Antibody Fv design against L-dopachrome isomerase

Target, L-dopachrome isomerase from Hexamitinae: MPCAIIHSNVNIDQAKSDQLTSEISRVIAKCADKPEAYVMVGYQHVVSLAFGGSNQPAAFVELSSIGALDPDKNKTMSQQISQKFAELLSIDGSRVYVTFTEVKPSNWGFNGTTF

Starting Fv, heavy and light variable domains: VH: EVQLQESGPSLVKPSQTLSLTCSVTGDSVTSDWWSWIRKFPGNKLEYMGYINDGGRTIYHPSLKSRISITRDTSKNQYYLQLNSVTTEDTATYYCASFNSRVWGAGTTVTVSS VL: DIVLTQSPATLSVTPGDSVSLSCRASQSVSEYLHWYQQKSHESPRLLIKYADDLMSGIPSRFSGSGSGTDFTLSINSVETEDFGMYFCQQAKGYILTFGGGTKLEIK

Predicted starting complex, target first:
Amino acid sequence: MPCAIIHSNVNIDQAKSDQLTSEISRVIAKCADKPEAYVMVGYQHVVSLAFGGSNQPAAFVELSSIGALDPDKNKTMSQQISQKFAELLSIDGSRVYVTFTEVKPSNWGFNGTTF
Amino acid sequence: EVQLQESGPSLVKPSQTLSLTCSVTGDSVTSDWWSWIRKFPGNKLEYMGYINDGGRTIYHPSLKSRISITRDTSKNQYYLQLNSVTTEDTATYYCASFNSRVWGAGTTVTVSS
Amino acid sequence: DIVLTQSPATLSVTPGDSVSLSCRASQSVSEYLHWYQQKSHESPRLLIKYADDLMSGIPSRFSGSGSGTDFTLSINSVETEDFGMYFCQQAKGYILTFGGGTKLEIK
């Protein structure tokens, strides 16, 4: 049950946001080897995002999941997510952070209950 | 190395409940998603359902009223229960990892009076 | 649920022939289409994931293509060990389904 929220100082329109979130959703589904129906991805524009003392284009991705997180999967997701930012938003991979947080099933609500 | 092995009866009478066990070795039953799949006479496959790492289940709609998939973390096993069987439930039953990389050898169950 | 239609139902070929097996989905499954082989008295074996990703240990004569509703499994120069059943499976939604299968048999 992966959920990723993207924070970036790059202001993009609806069409670009839909493309980016859709492509990152597919990256996550394939790397987690889970149905895309369980994947949530959101894009949040942050007016200012300083990284290394610069407000040049940057992104921070918060990825939470019940399972499907291990060192190899996380590395692959980081590589492929950073590639999407470079291709679609022209954000260099050296300015992209991705965090991976494992969540207990009982701490993940869905459809009025938990997992 | 992950290994799966089905066990259970080879013969079940109509209207009874079919109960099968999948024993998992080399991985925890709670660290992955696990499936039941069956092959009918005539070489048709049916994906029966799965249990995810949180213990939630998804079932094929045609089976939803009769099927139950459960697990026991202390035994490292997961189970298939199929109620009210008919001769149309005669099949080879497989347990498999959700990613389909690991399969049991299969167990043939005949439903006959 | 999503219905997968495989054609032909049976394909008779001589070793060395190249063949294509079709899988058509009743609605788009994007790239979430997998291919399996099942030989007599064996469990199914995953050949290809996500339409075109060949699994480790599967011979390079196997390949997959397609997206959306139309998918193809290709076998270049069929070998005697390739005869058996071939199934497609969709994994787009919560409910997974298999196609009806194609039997690849010796002519």
């Amino acid at each position: 049950m992966p959920c990723a929220i993207i924070h970036s100082n790059v202001n993009i329109d609806q069409a670009k946001s839909d493309q980016l979130t859709s492509e990152i959703s597919r990256v996550i589904a394939k790397c987690a080897d889970k149905p895309e129906a369980y994947v949530m991805v959101g894009y949040q524009h942050v007016v200012s995002l300083a990284f290394g003392g610069s407000n040049q284009p940057a992104a921070f991705v918060e990825l939470s999941s019940i399972g499907a997180l291990d060192p190899d999967k996380n590395k692959t997701m980081s590589q492929q997510i950073s590639q999407k930012f470079a291709e679609l938003l022209s954000i260099d991979g050296s300015r992209v952070y991705v965090t991976f947080t494992e969540v207990k099933p009982s701490n993940w609500g869905f459809n009025g209950t938990t997992f | 190395e992950v290994q799966l092995q089905e066990s259970g009866p080879s013969l079940v009478k109509p209207s009874q409940t079919l109960s099968l066990t999948c024993s998992v070795t080399g991985d925890s039953v709670t660290s992955d998603w696990w499936s039941w799949i069956r092959k009918f006479p005539g070489n048709k496959l049916e994906y029966m359902g799965y249990i995810n790492d949180g213990g939630r289940t998804i079932y094929h709609p045609s089976l939803k009223s009769r099927i139950s998939i459960t697990r026991d973390t202390s035994k490292n096993q997961y189970y298939l229960q199929l109620n009210s069987v008919t001769t149309e439930d005669t099949a080879t039953y497989y347990c498999a990892s959700f990613n389909s990389r690991v399969w049991g050898a299969g167990t043939t169950v005949t439903v006959s009076s | 649920d999503i219905v997968l239609t495989q054609s032909p139902a049976t394909l008779s070929v001589t070793p060395g022939d190249s063949v294509s097996l079709s899988c058509r989905a009743s609605q788009s499954v994007s790239e979430y289409l997998h291919w399996y082989q099942q030989k007599s008295h064996e469990s199914p074996r995953l050949l290809i994931k996500y339409a075109d990703d060949l699994m480790s240990g599967i011979p390079s004569r196997f390949s997959g293509s397609g997206s959306g509703t139309d998918f193809t499994l290709s076998i270049n120069s069929v070998e005697t060990e390739d005869f058996g059943m071939y199934f497609c499976q969709q994994a787009k939604g919560y409910i997974l389904t298999f196609g009806g299968g194609t039997k690849l048999e010796i002519k």

The site runs from the helical residues R26, A29 and K30 through a loop, D33–P35, into helical E36–Y38, with M1, I66, P105, F110 and F115 on nearby loops. Target residues carry no prefix, while antibody residues are marked H: or L: and numbered sequentially along each chain. All structures and binding outcomes here are computational estimates, and none has been measured.

In the starting model, H:W33 lies against M1, K34, P35 and Y38, H:F98 rests on P35, and H:Y50 hydrogen-bonds to Y38. The light chain meets the charged residues: L:E31 pairs with K30, L:K49 and L:Y50 engage D33, and L:Y32 bonds to E36. This design is the current lead until a variant outranks it.

Round 1. H:D53Y, H:R56K, L:S30N and L:Y32H together leave predicted binding about the same. In CDR-H2, H:Y53 gains a hydrogen bond to K34 and contact with I66 and P105, while H:K56 lacks the arginine's bond to the T114 backbone. In CDR-L1, L:N30 newly bonds to R26 and E36, and L:H32 preserves the bond to E36. However, H:W33 loses K34 and P35, and the L:K49–D33 salt bridge opens. Gains and losses may cancel, and the lead is unchanged.

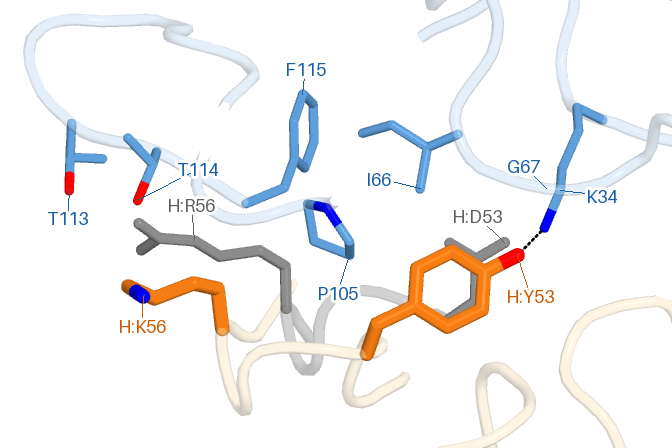
H:D53Y and H:R56K near K34, I66, P105 and F115, with old side chains gray, new ones orange and target residues blue. Here and below, any dashes link polar atoms that lie close in one sampled model; only those that persist from model to model count as bonds in the text.

Round 2. H:R101Y, in CDR-H3, is predicted to impair binding severely. The arginine only grazes D33, and the variant cannot be placed reliably on the target. Losing a positive charge near an aspartate might matter, but so marginal a contact does not explain the size of the drop.

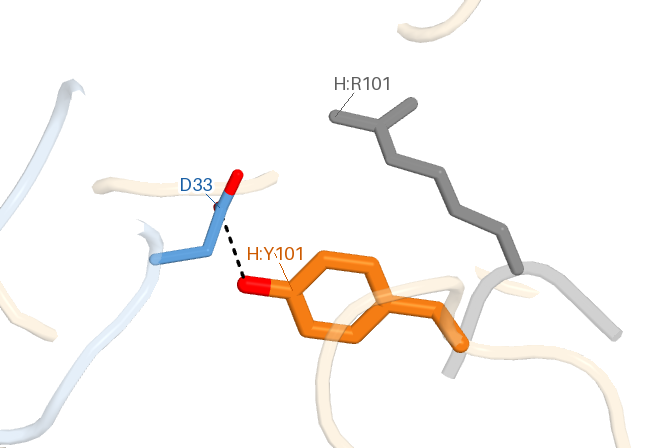
H:R101Y beside D33.

Round 3. With H:F98L, H:R101A, L:K49L and L:Y50D, the design ranks far lower and has no dependable bound structure. The mutations remove the ring on P35 and replace D33's salt-bridge and hydrogen-bond partners. Putting an aspartate near D33 while deleting nearby positive charges plausibly causes repulsion, though the individual effects cannot be separated.

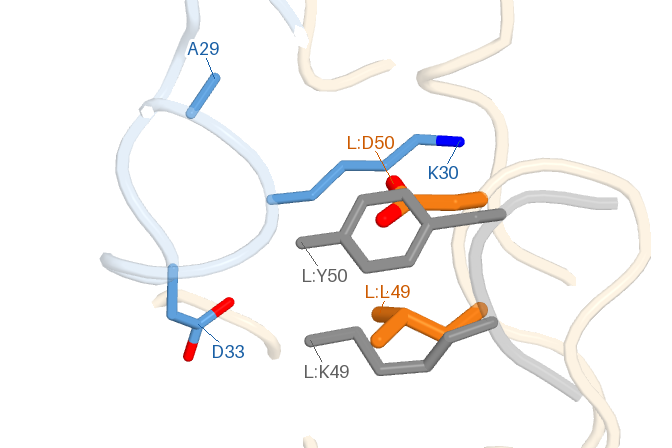
L:Y50D and L:K49L near A29, K30 and D33.

Round 4. Combining H:G54L, L:G93Q and L:Y94F makes the modelled interaction much weaker, and its geometry is uncertain. In the lead, L:Y94 of CDR-L3 bonds to the A37 backbone and lies against A37 and Y38. Both glycines have only marginal contact, so their replacements may crowd the site or strain their loops.

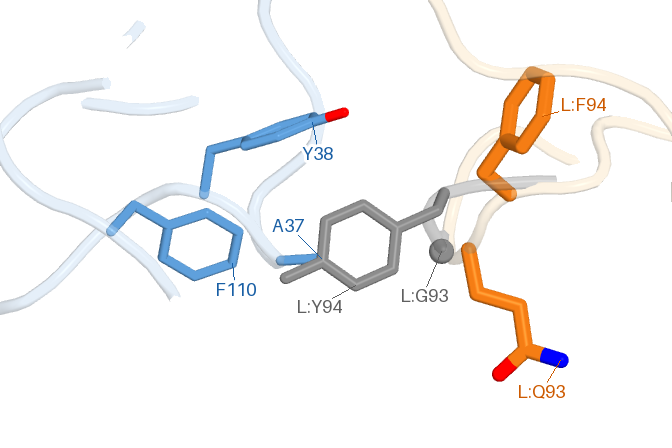
L:Y94F and L:G93Q near A37, Y38 and F110, with the variant overlaid on the earlier design's pose.

Round 5. H:R56K alone makes no appreciable difference to predicted binding. Lysine here retains both the bond to the T114 backbone and the contact with F115. Either long, basic side chain seems adequate, and the starting design stays ahead by default.

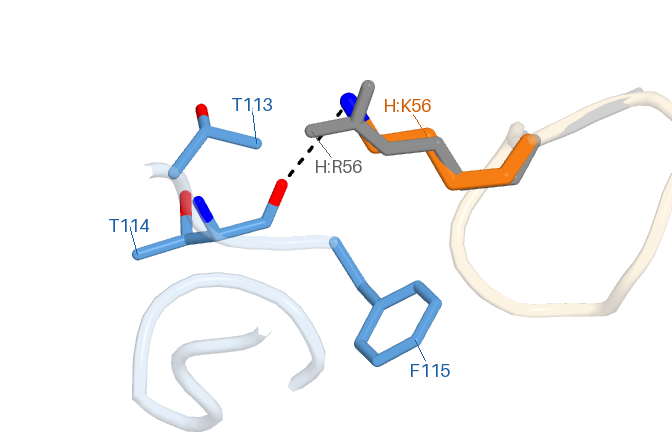
H:R56K beside T113, T114 and F115.

Round 6. The modelled interface deteriorates with H:D53G, L:Y50Q and L:Y94F. In CDR-L2, L:Q50 bonds to the K30 backbone but gives up the tyrosine's bond to D33, and the salt bridge from L:K49 goes too. L:F94 stays against A37 and Y38 without the hydrogen bond, although L:K92 gains a backbone bond to A37. H:G53 remains peripheral, and H:W33 loses P35. Stripping D33 of its partners is one plausible cost.

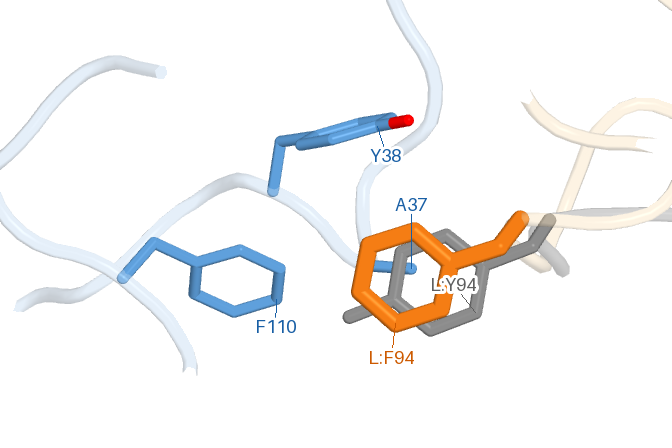
L:Y94F beside A37, Y38 and F110.

Round 7. The variant carrying H:W33Y, H:Y50V and H:F98L is predicted to bind far worse. It yields no trustworthy complex, but the lead shows what is at stake: these aromatic residues cover P35 and Y38. Shrinking them together probably leaves that surface poorly enclosed, and valine cannot hydrogen-bond to Y38 through its side chain.

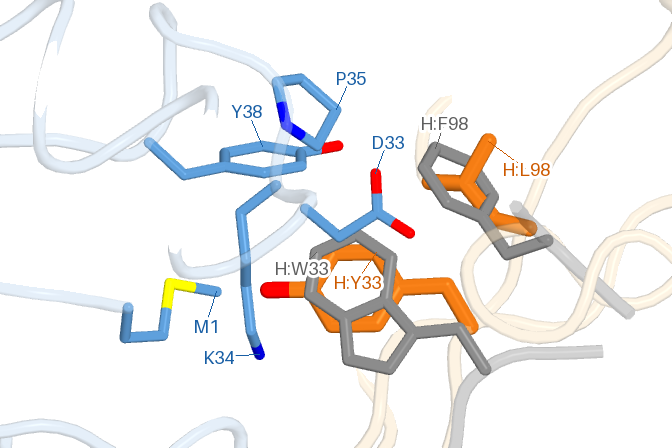
H:W33Y and H:F98L around M1, K34, P35 and Y38.

Round 8. H:Y50R, H:R56L and L:Y32F rank far below the lead. H:R50 still bonds to Y38, H:L56 touches F110 and F115 but drops the T114 bond, and L:F32 spreads over R26, A29, K30 and E36 without bonding to the glutamate. H:D53 gains a salt bridge to K34, while the L:K49–D33 bridge and the H:W33–M1 contact disappear. Added nonpolar contact may be poor compensation for lost polar partners, though the contacts do not fully explain so large a fall.

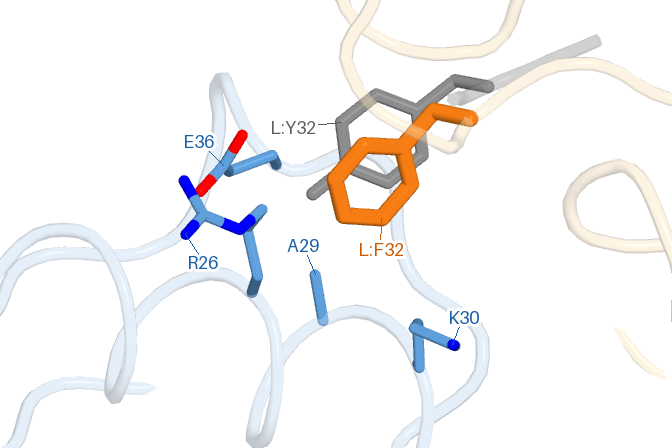
L:Y32F among R26, A29, K30 and E36.

Round 9. After L:Y94R, the ranking is essentially unchanged. Arginine keeps contact with Y38 but loses A37, including the backbone hydrogen bond. That bond therefore appears dispensable, and the starting design remains the lead.

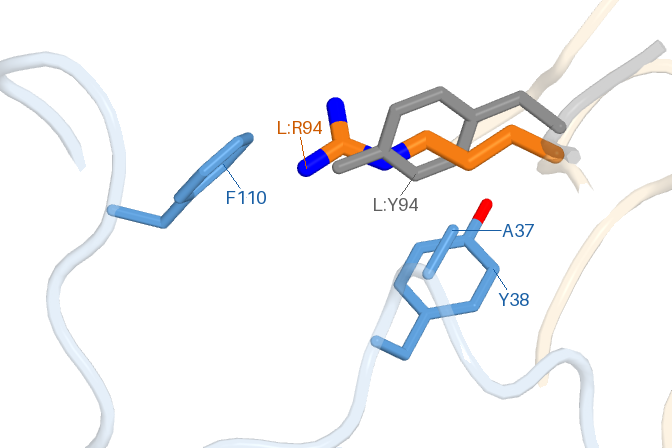
L:Y94R near A37, Y38 and F110.

Round 10. H:R56K, L:S30N and L:Y32N are predicted to improve binding, and all three are carried forward. Where serine had no lasting contact, L:N30 bonds to R26 and E36, as amides can both accept and donate hydrogen bonds. The smaller L:N32 keeps the bond to E36, and H:K56 touches only F115. H:N99 picks up D33 and L:K92 picks up E36 and A37, while H:W33 loses K34 and P35 and L:E31 loses its K30 salt bridge. Since H:R56K alone is neutral, the light-chain pair is the likelier source of the gain. L:S30N also appears in round 1, so it does not guarantee one.

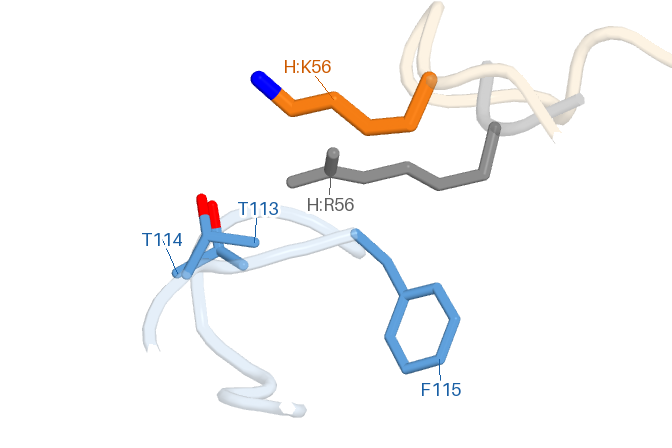
H:R56K near T113, T114 and F115.

Round 11. Adding H:G54R, H:N99T and L:Y94R to the new lead weakens the modelled interaction. H:R54 reaches P105, H:T99 trades a hydrogen bond to D33 for one to K34, and L:R94 loses A37. H:W33 regains K34 and P35, yet this is not enough. The earlier tolerance of L:Y94R points tentatively to the heavy-chain mutations.

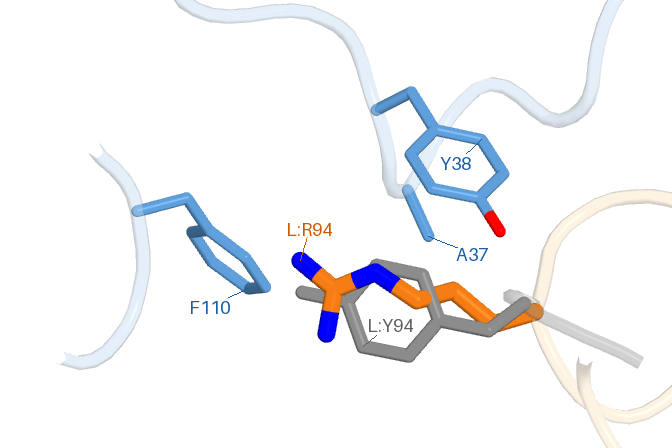
L:Y94R beside A37, Y38 and F110.

Round 12. H:R101Y, now made on the round 10 design, ranks higher and becomes the current lead. In this background the arginine forms a salt bridge with D33, whereas the tyrosine both hydrogen-bonds to D33 and lies against it. H:W33 recovers K34 and P35, H:N99 moves its bond from D33 to K73, and L:Y50 loses its D33 bond. The closer fit may outweigh the lost charge. Compare round 2: the same mutation can have opposite predicted effects in different backgrounds.

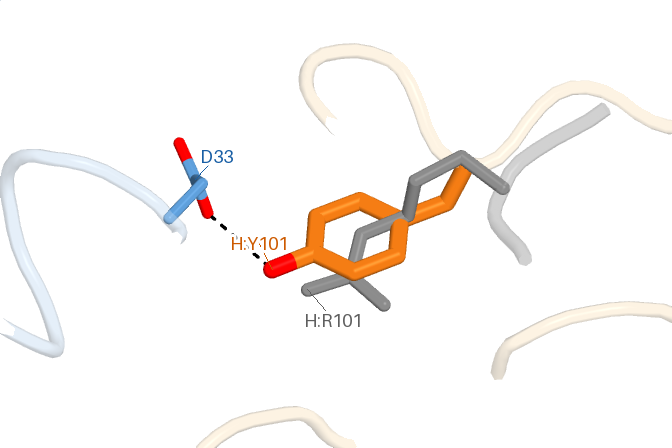
H:R101Y next to D33.

Round 13. The framework mutation L:K49R is predicted to impair binding. Arginine keeps the D33 salt bridge and adds contact with K30, including a backbone hydrogen bond, but L:Y50 comes away from D33. The bulkier group may disturb its neighbour, so conserving charge need not conserve fit.

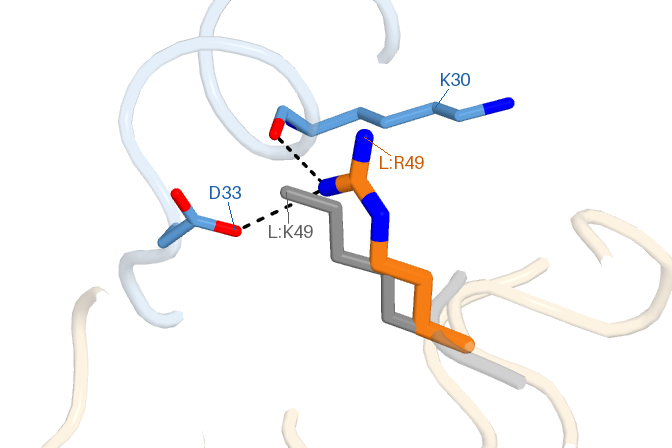
L:K49R near K30 and D33.

Round 14. With H:Y101K, L:N30D and L:Y94W, the modelled interface deteriorates sharply, and no reliable binding geometry emerges. The ring against D33 is gone, an acid replaces the amide that bonded to E36, and a larger ring must fit near A37 and Y38. Repulsion from E36 is a reasonable suspect, but any of the three could contribute.

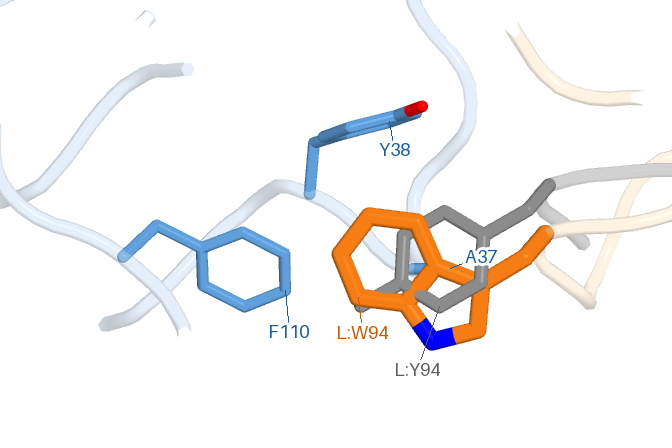
L:Y94W near A37, Y38 and F110.

Round 15. L:Y94A leaves the modelled interaction about as strong as before and is not adopted. Alanine still touches Y38 while giving up the contact and hydrogen bond with A37. As in round 9, the tyrosine seems to contribute little overall.

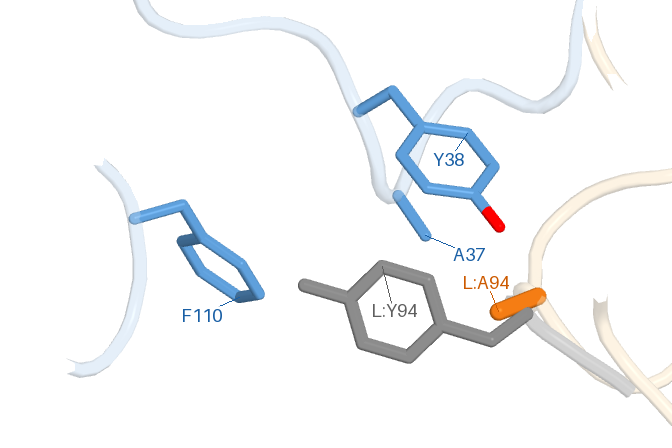
L:Y94A beside A37, Y38 and F110.

Round 16. The combination of H:N52M, L:A91V, L:G93S and L:Y94A is predicted to bind better and takes over as the current lead. Where asparagine only skimmed the target, the flexible, nonpolar H:M52 fits against M1, Y38 and F115. L:V91 adds contact with P35 and keeps its backbone bond to E36. L:S93 stays marginal, L:A94 touches Y38, and H:N99 loses K73. Better hydrophobic filling by methionine and valine is the likely explanation, although neither is tested alone.

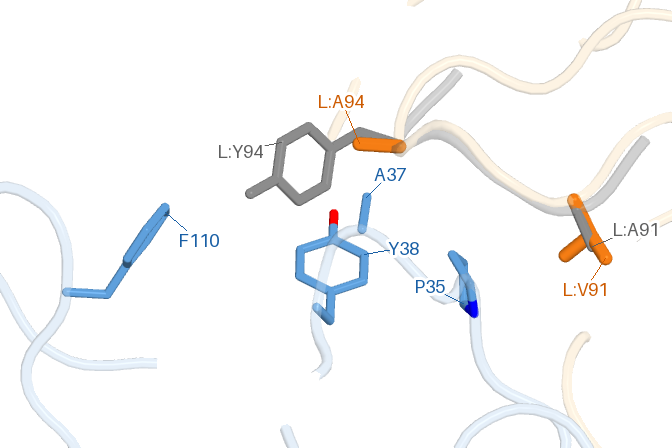
L:Y94A and L:A91V around P35, A37, Y38 and F110.

Round 17. H:Y50F, H:F98Y, H:Y101W and L:Y50K make the modelled interaction far weaker. Without their hydroxyls, H:F50 loses Y38 and H:W101 touches D33 without bonding to it. H:Y98 stays on P35, and L:K50 retains backbone bonds to A29 and K34 but no longer lies against A29. L:V91 loses P35 and E36, which a new L:D53–K30 salt bridge apparently cannot offset. The missing hydroxyls plausibly account for part of the decline.

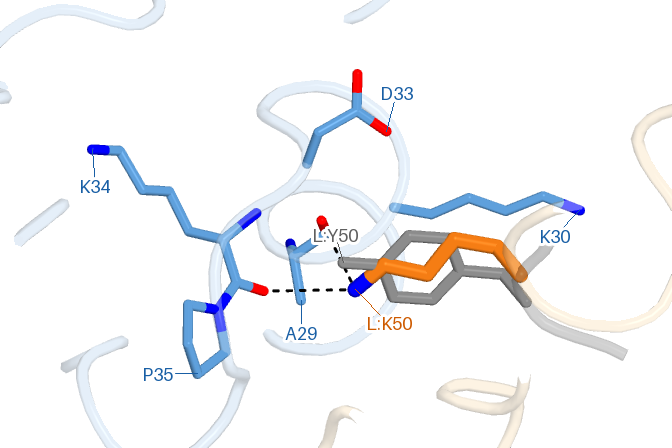
L:Y50K among A29, K30, D33 and K34.

Round 18. H:K56I, L:D53Y and L:L96M rank lower than the lead. Each keeps roughly its predecessor's contact: H:I56 with F115, L:Y53 with K30, and L:M96 faintly with P35. H:N99 gains a bond to K34, but L:V91 again loses P35 and E36. That shift, or removing an acid beside K30, may be responsible.

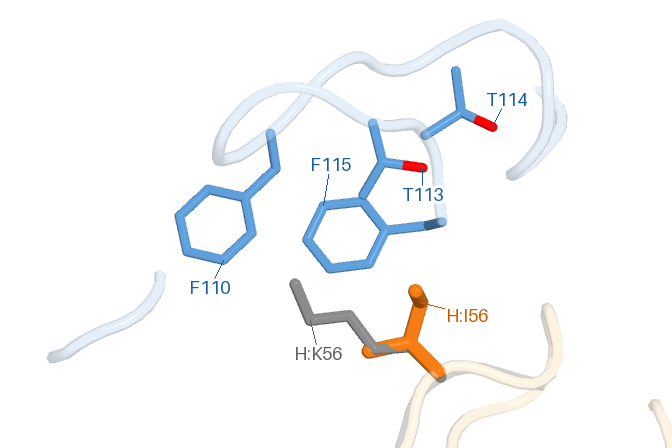
H:K56I near F110, T113, T114 and F115.

The best design overall comes from round 16. It carries H:N52M, H:R56K, H:R101Y, L:S30N, L:Y32N, L:A91V, L:G93S and L:Y94A, ranks far above the start, and has a confidently predicted interface.

Final Fv: VH: EVQLQESGPSLVKPSQTLSLTCSVTGDSVTSDWWSWIRKFPGNKLEYMGYIMDGGKTIYHPSLKSRISITRDTSKNQYYLQLNSVTTEDTATYYCASFNSYVWGAGTTVTVSS VL: DIVLTQSPATLSVTPGDSVSLSCRASQSVNENLHWYQQKSHESPRLLIKYADDLMSGIPSRFSGSGSGTDFTLSINSVETEDFGMYFCQQVKSAILTFGGGTKLEIK

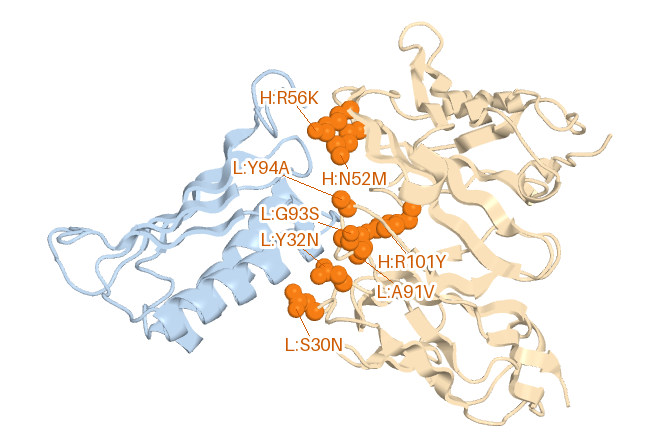
The whole final complex, with the target pale blue, the antibody pale orange and side chains that differ from the start as orange spheres.

The predictions favor a binder that encloses M1, P35, Y38 and F115 with nonpolar side chains: aromatic H:W33 and H:F98, flexible H:M52 and compact L:V91, with the H:Y50 hydroxyl bonding to Y38. The charged residues need fitted polar partners. D33 is met by lysine at L:49 and tyrosine at L:50, plus tyrosine at H:101 once the round 10 mutations are present. R26 and E36 suit amides at L:30 and L:32 with nearby L:E31, while K30 suits the acids L:D52 and L:D53. H:56 accepts lysine or arginine, and L:94 tolerates tyrosine, arginine or alanine.

The predictions disfavor arginine at L:49. With less certainty, because these changes come in groups, they also argue against shrinking the central aromatics, removing the hydroxyls that face Y38 and D33, enlarging H:G54, and placing acids beside D33 or E36.